# Fitting a minibinder to a basic protein surface

How can a small helical protein cover a surface where arginines and lysines crowd around nonpolar side chains? Burying the nonpolar groups is favorable, but pulling water away from the charged ones has a cost. This is the problem posed by the sigma 54 modulation protein / S30EA ribosomal protein from Planctomycetaceae.

Target sequence: MRNYDFECVALQTDCSAQTKEFVETQWDQAIDRIDNWIRTVSIYLTDINGPRGGISKRCRIVVHTQSGAPVIVQDTQERISTAITHAIKRAAHTLKRQVAKKRNKKRQPLHSITEPLPEVEAEI

Starting minibinder, 77 residues: NPLPPGELSARIMREFGPQVLADAREMIAEGDSPSEILYRLTSFVEIANEAEASDDPEVQSLIRQLRELWDEVRAAQ

The two are predicted to dock like this:
């Protein structure tokens, strides 16, 4: 169970229970160790071309954080599953970078420029 | 509860635009690479394009600031 508000909303398209479950599973895995940084998550799934097809399935993610800047990302693909995984990866990358920066500030007082952190995007 | 075209994007620009711009400017000041800054801004520029028809002067000001910042970072590549 999440310690933050989470919603997944389909706009102008169907959102099957299987697609919603996929979003939730992918998100929970990506955020596992930094979930305390998050206040709210909204994930919007849209088909921007409708009957035209093509590269038309969009996933947009809006995150309010506990104390950092909000994170807004989106990705558009032919397949909704690919748009979901790519958008989640972008959001997780950004959130993990924010957490890493906050950890550095706590360890380094006012006058210091931080040393490089371990690669955040590689492992978390 | 579907939104009219562009209305969600305009709402996002108004609500989050100032903080996104401030974050990007901080990345510049900290010496982050242009590629990393553009990566952070790409989704928001797309949202700004979707919000372009907004009548809200605050939204239009944010769109202009975002586009100027984008061009500045691209020129630094």
């Amino acid at each position: 169970m999440r310690n933050y508000d989470f919603e997944c909303v389909a706009l102008q398209t169907d959102c099957s229970a299987q697609t919603k479950e996929f979003v939730e599973t992918q998100w929970d895995q990506a955020i596992d160790r930094i979930d305390n940084w998050i206040r709210t998550v909204s994930i919007y799934l849209t088909d921007i071309n409708g009957p035209r097809g093509g590269i038309s399935k969009r996933c947009r993610i809006v995150v309010h954080t506990q104390s950092g800047a909000p994170v807004i990302v989106q990705d558009t693909q032919e397949r909704i599953s690919t748009a979901i995984t790519h958008a989640i990866k972008r959001a997780a990358h950004t959130l993990k970078r924010q957490v890493a920066k906050k950890r550095n500030k706590k360890r380094q007082p006012l006058h210091s420029i931080t040393e490089p952190l371990p690669e955040v995007e590689a492992e978390i | 509860n579907p939104l009219p075209p562009g209305e969600l994007s305009a709402r996002i620009m108004r609500e989050f635009g100032p903080q996104v711009l401030a974050d990007a400017r901080e990345m510049i000041a900290e010496g982050d690479s242009p590629s990393e800054i553009l990566y952070r801004l790409t989704s928001f520029v797309e949202i700004a394009n979707e919000a372009e028809a907004s009548d809200d002067p605050e939204v239009q000001s944010l769109i202009r600031q975002l586009r100027e910042l984008w061009d500045e970072v691209r020129a630094a590549q």

All structures and binding outcomes here are computed predictions, not measurements. Each mutant is compared with the parent sequence, the best design up to that point, and changes are always in the binder.

## The middle of helix 2 and the face of helix 1

Q: Is T42S positive, negative, or null for affinity?

A: Positive, the prediction says. The binder's T42, in helix 2, only grazes target R90, whereas serine hydrogen-bonds to it. Losing the methyl group may let the hydroxyl orient more freely. Binder Y39 also gains packing against target V120, and binder W70 against target A122. T42S is carried forward.

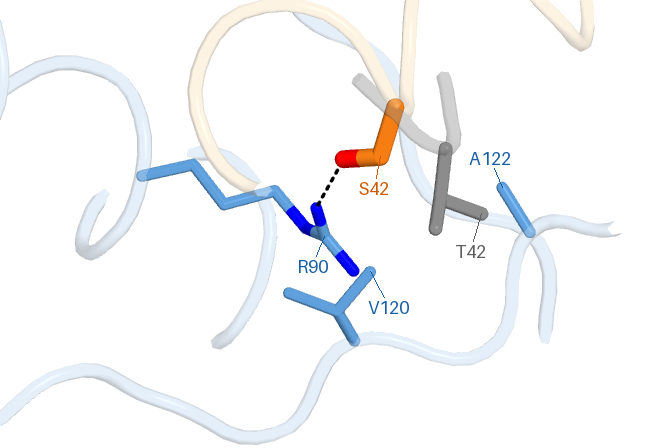
T42S with target R90, V120 and A122, showing the old side chain in gray, the new in orange and target residues in blue. Each close-up shows one of several predicted models, with close polar atoms joined by dashes; the text goes by what most predictions agree on, which may be fewer bonds.

Q: Would L8E+Q19R be preferred over the parent sequence for engaging the target?

A: Yes, it is predicted to bind better. In helix 1, position 8 only brushes target R60 as either residue. Binder Q19 rests on target A69 and P70; arginine keeps the P70 contact and hydrogen-bonds to the backbone of target G68. Binder E30 gains a salt bridge to target K105, though some packing is lost elsewhere. Neither change can be credited alone, and both enter the parent sequence.

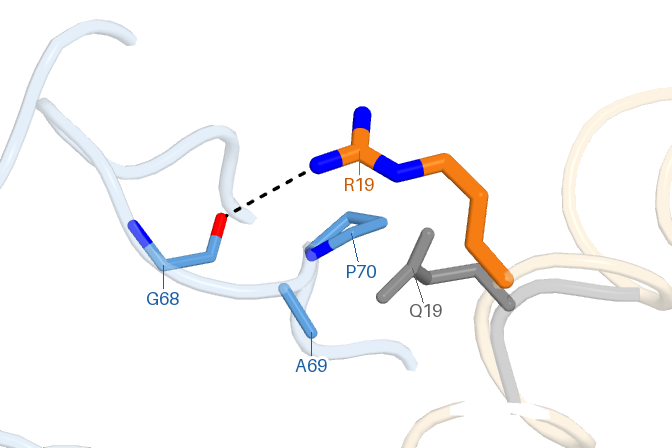
Q19R with target G68, A69 and P70.

Q: Would V45I be considered an affinity-maturing change?

A: No, predicted affinity stays flat. Binder V45, in helix 2, lies against target I124, while isoleucine hardly meets it, so the extra carbon appears to add nothing useful. Valine stays.

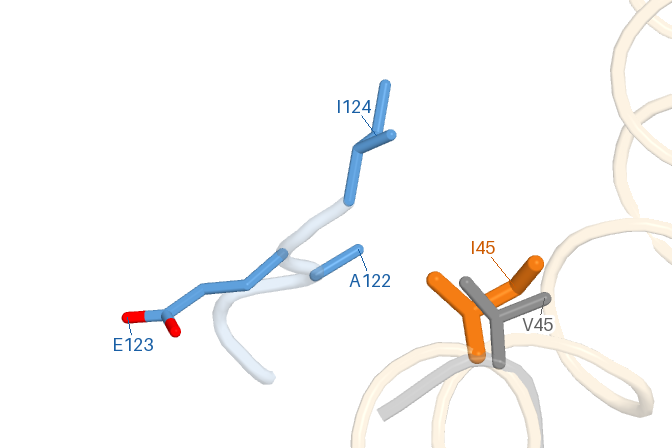
V45I with target A122, E123 and I124.

Q: Is R40V deleterious to binding of the target?

A: Yes, it is predicted to be severely deleterious. Binder R40, in helix 2, leans on target T94 despite the nearby positive charge of target R97. Valine scarcely reaches T94, and the salt bridges from binder E30 and E36 to target K105 and R97, respectively, disappear. Arginine's reach seems to outweigh any repulsion, and it is retained.

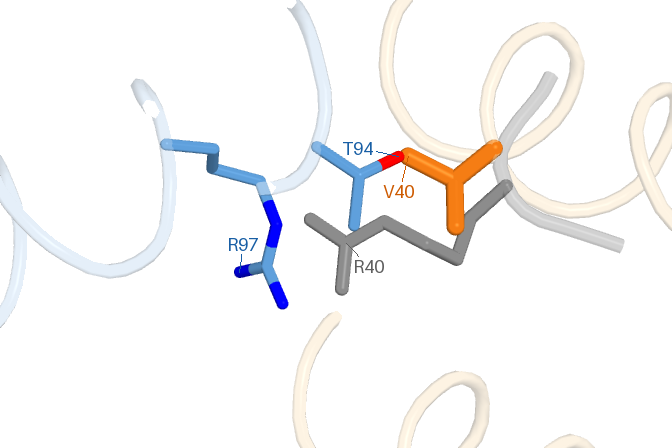
R40V with target T94 and R97.

## The target's strands and tail

Q: Is F16A predicted to strengthen or weaken binding?

A: It is predicted to weaken it greatly. From helix 1, binder F16 covers target V62, H64, P70 and I72. Alanine keeps only a glancing contact with I72, probably leaving this largely nonpolar patch uncovered. F16 stays.

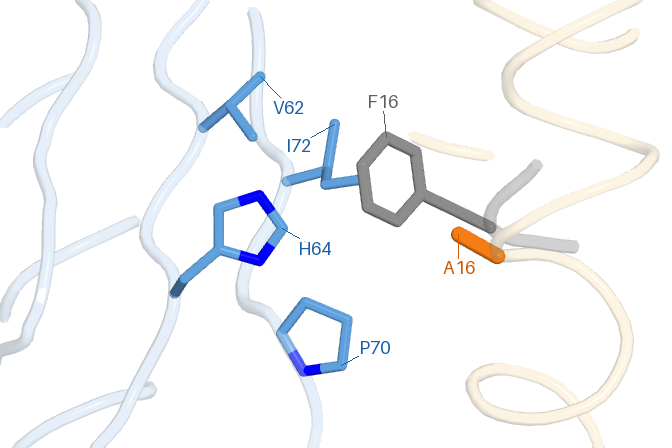
F16A with target V62, H64, P70 and I72.

Q: Would you keep V45A or drop it?

A: Drop it; modeled binding suffers badly. Alanine still meets target I124, as valine does, so the local contact does not explain the loss. Farther away, binder S9, F16 and D23 lose their respective contacts with target R60, H64 and A69, which may mean helix 1 sits less well.

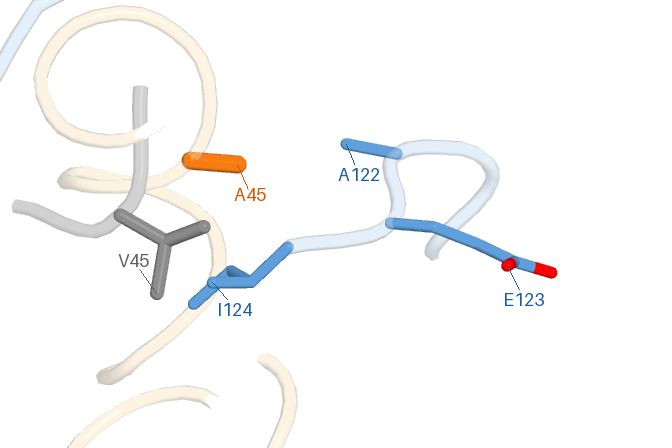
V45A with target A122, E123 and I124.

Q: How would you rate S43N+F44A for affinity: positive, negative, or null?

A: Strongly negative, by prediction. In helix 2, asparagine preserves serine's contact with target V73 and its hydrogen bond to the backbone of target Q74, but no longer packs against Q74. Alanine gives up the contact binder F44 makes with target I72. Either change could be responsible, and neither is kept.

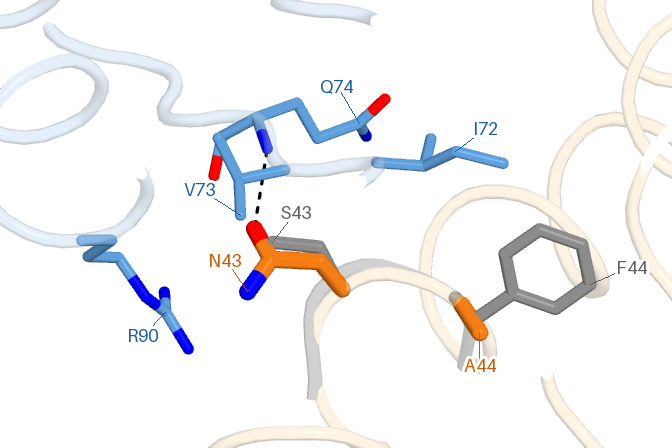
S43N+F44A with target I72, V73, Q74 and R90.

## The charged flanks and the patch between them

Q: Would D32R+E46T engage the target better than the parent sequence?

A: No, the parent sequence is predicted to bind far better. Binder D32, in a loop, forms salt bridges with target R97 and K101, while binder E46, in helix 2, just grazes target Q74. The mutant cannot be placed reliably, so its contacts are unknown. Repulsion at the new arginine is plausible but cannot be separated from the effect of E46T. Both are discarded.

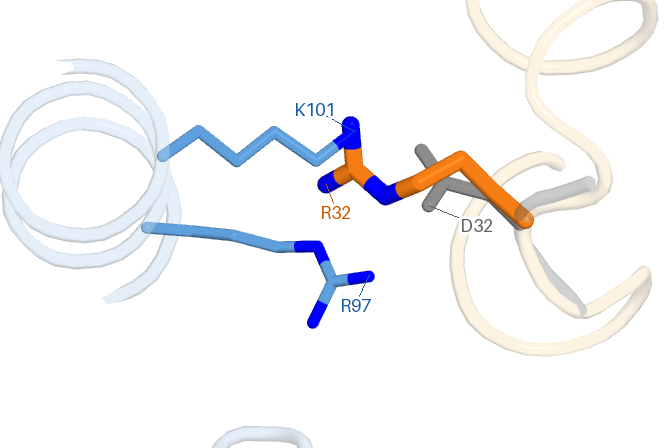
D32R with target R97 and K101, the mutant laid onto the earlier design's pose.

Q: Does F44L count as an affinity-maturing change?

A: Yes, computed affinity improves. Binder F44 touches target I72, whereas leucine has no lasting target contact. Nearby, binder R40 gains a hydrogen bond to the backbone of target P70 and no longer lies close to the like charge of target R97. The benefit may therefore be indirect, with leucine letting its neighbors settle differently. F44L joins the parent sequence.

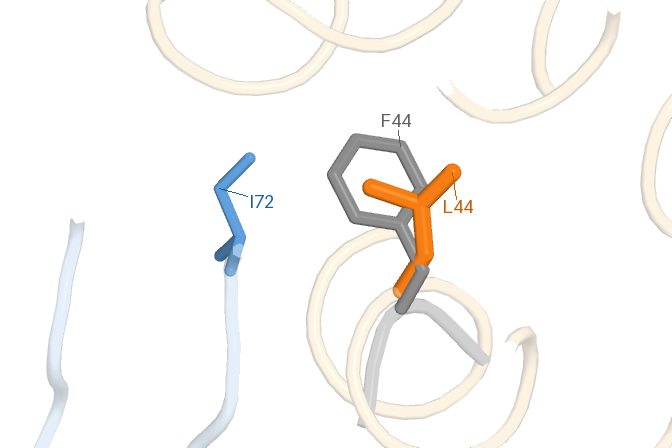
F44L with target I72.

Q: Is E50K deleterious to binding?

A: Yes, the predicted damage is large. Binder E50, in helix 2, forms salt bridges with target R58 and R60 and a hydrogen bond with target Q74. Lysine finds no stable partner, and the binder adopts a different pose, probably because a positive charge now confronts the arginines. E50 stays.

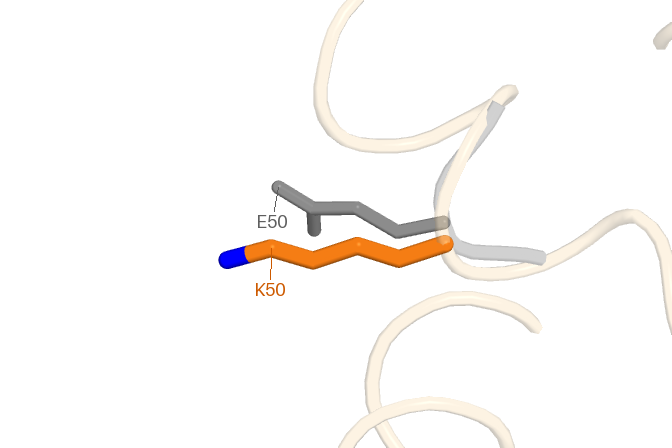
E50K with the old binder laid onto the new pose, where no target residue is close enough to be drawn.

Q: Is F16Y expected to strengthen or weaken binding?

A: Neither; predicted binding stays about the same. Tyrosine covers target V62, H64, P70 and I72 just as phenylalanine does, and adds a hydrogen bond to H64. That bond may only repay the cost of taking the hydroxyl out of water. The parent sequence keeps F16.

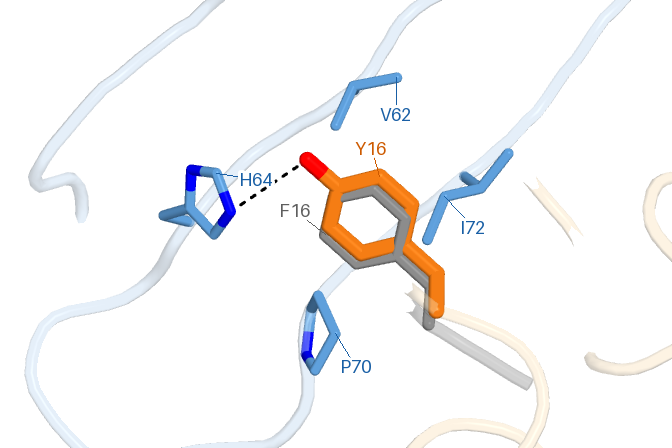
F16Y with target V62, H64, P70 and I72.

## Along helix 2 and the target's loops

Q: Should V45Y be kept or dropped?

A: Drop it; predicted binding suffers. In the current parent sequence, V45 has no persistent target contact. Tyrosine reaches target I124, but binder E50 loses its salt bridge to target R58. The bulky ring may gain its contact at the expense of the fit farther along the helix.

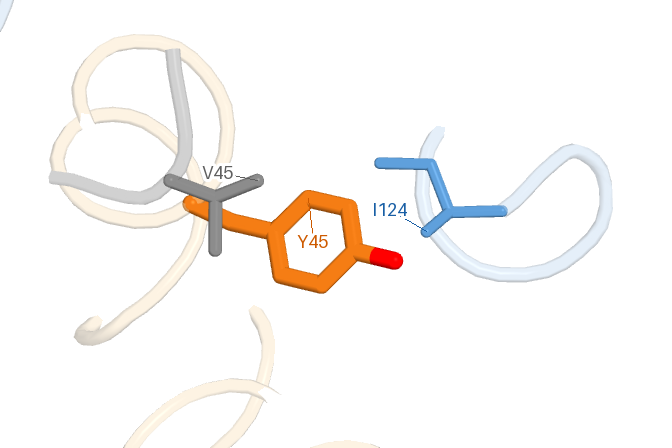
V45Y with target I124.

Q: Is Y39V+S43L positive, negative, or null for affinity?

A: Negative, by a wide predicted margin. Binder Y39, in helix 2, nestles among target R90, H93, L117, P118 and V120, and valine holds none of them. Leucine at 43 lies against target I72, V73 and Q74 but lacks serine's hydrogen bonds to target R90 and the Q74 backbone. The binder also shifts on the target. Both changes plausibly contribute, and neither is kept.

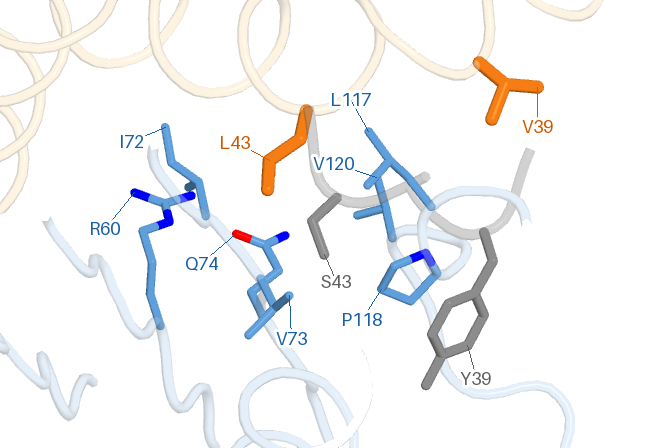
Y39V+S43L with target R60, I72, V73, Q74, L117, P118 and V120.

Q: Would the R19Q mutant be preferred over the parent sequence?

A: No; neither is predicted to bind better. Restoring glutamine removes the hydrogen bond to the backbone of target G68 but keeps the packing against target P70, and binder E30 regains its salt bridge to target K105. Arginine thus seems dispensable in this setting, although it stays in the parent sequence.

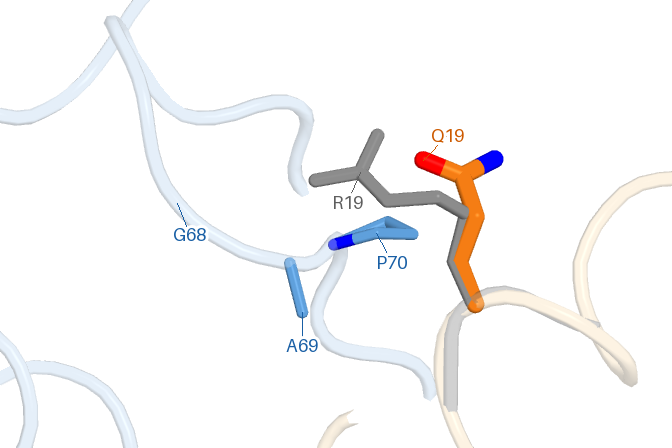
R19Q with target G68, A69 and P70.

Q: Would E46I be expected to mature affinity?

A: No, it sharply erodes predicted affinity. Binder E46 now both rests against target Q74 and hydrogen-bonds to it. Isoleucine keeps only the packing, and binder I47 loses its own contact with Q74. The target's amide apparently favors a polar partner here, and E46 stays.

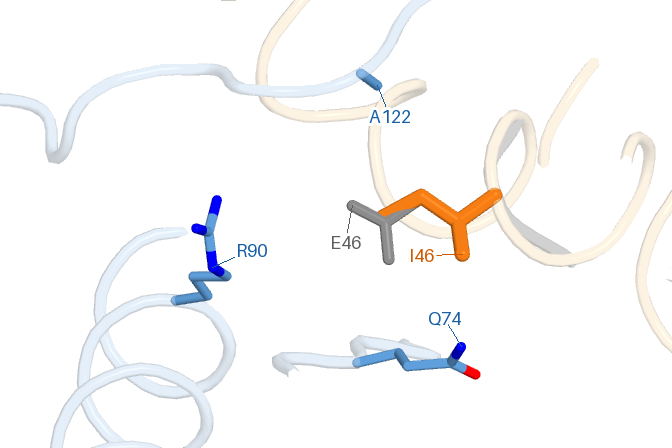
E46I with target Q74, R90 and A122.

## The ends of helix 2, the adjoining loop and helix 1

Q: Is S35Y+N49Y deleterious to binding?

A: Yes, highly deleterious in the model. In helix 2, binder S35 only skims target L117, as binder N49 does target E123 and I124. Tyrosine at 35 presses on L117 and hydrogen-bonds to the backbone of target E115, while tyrosine at 49 finds no regular partner. Binder S43 loses its bond to the target Q74 backbone, but these mixed effects do not readily explain so large a drop. Neither change is kept.

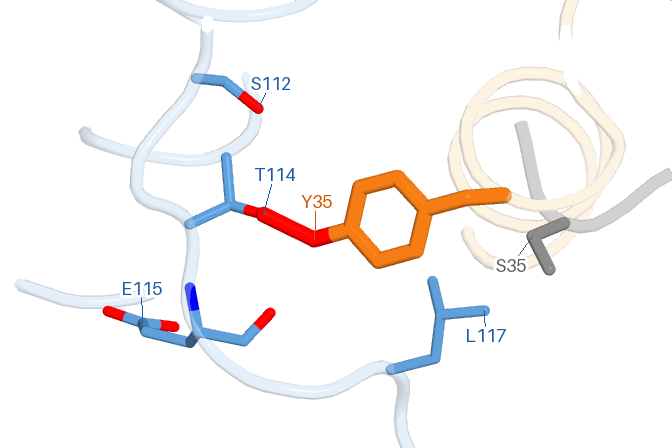
S35Y with target S112, T114, E115 and L117.

Q: Is F16V+D32P predicted to strengthen or weaken binding?

A: It is predicted to weaken it greatly. Valine at 16 still touches target P70 and I72 but misses V62 and H64. Proline at 32 forfeits the salt bridges to target R97 and K101 and may also constrain the loop. Both are plausible causes, and the parent sequence is unchanged.

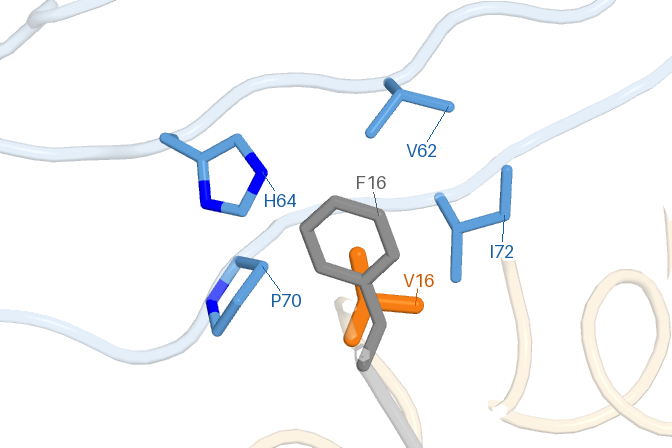
F16V with target V62, H64, P70 and I72.

## The whole interface

The best design carries L8E+Q19R+T42S+F44L. Its modeled interface is confident, and it is predicted to bind far better than the starting minibinder.

Final sequence: NPLPPGEESARIMREFGPRVLADAREMIAEGDSPSEILYRLSSLVEIANEAEASDDPEVQSLIRQLRELWDEVRAAQ

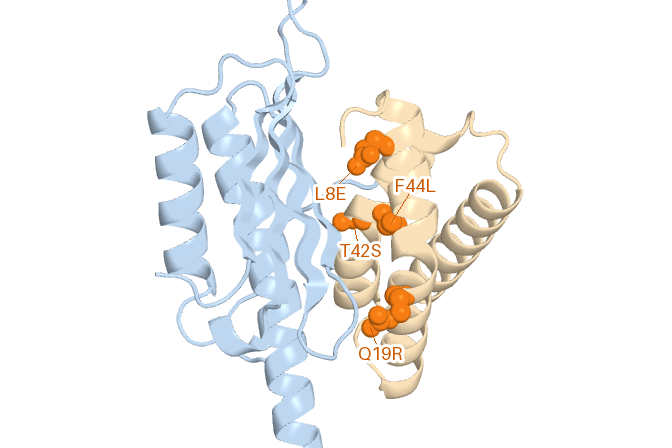
The final complex, with the target in pale blue, the binder in pale orange and side chains that differ from the start as orange spheres.

The predictions favor an aromatic ring at binder position 16, either phenylalanine or tyrosine, over target V62, H64, P70 and I72. They also favor acids facing the basic flanks: binder E50 toward target R58 and R60, and probably binder D32 toward target R97 and K101, though D32 is never changed alone.

Along binder helix 2, they favor the long R40, serine at 42, leucine over phenylalanine at 44, valine or isoleucine at 45, and the hydrogen-bonding E46. The binder's aromatic Y39 and small, polar S43 also appear to carry the interface, judging from their contacts and from paired changes. Position 19 accepts arginine or glutamine.

The same predictions argue against shrinking binder positions 16 or 40, putting a very small or bulky residue at 45, replacing E46 with a nonpolar side chain, and reversing the charge of the acids that face the target's arginines.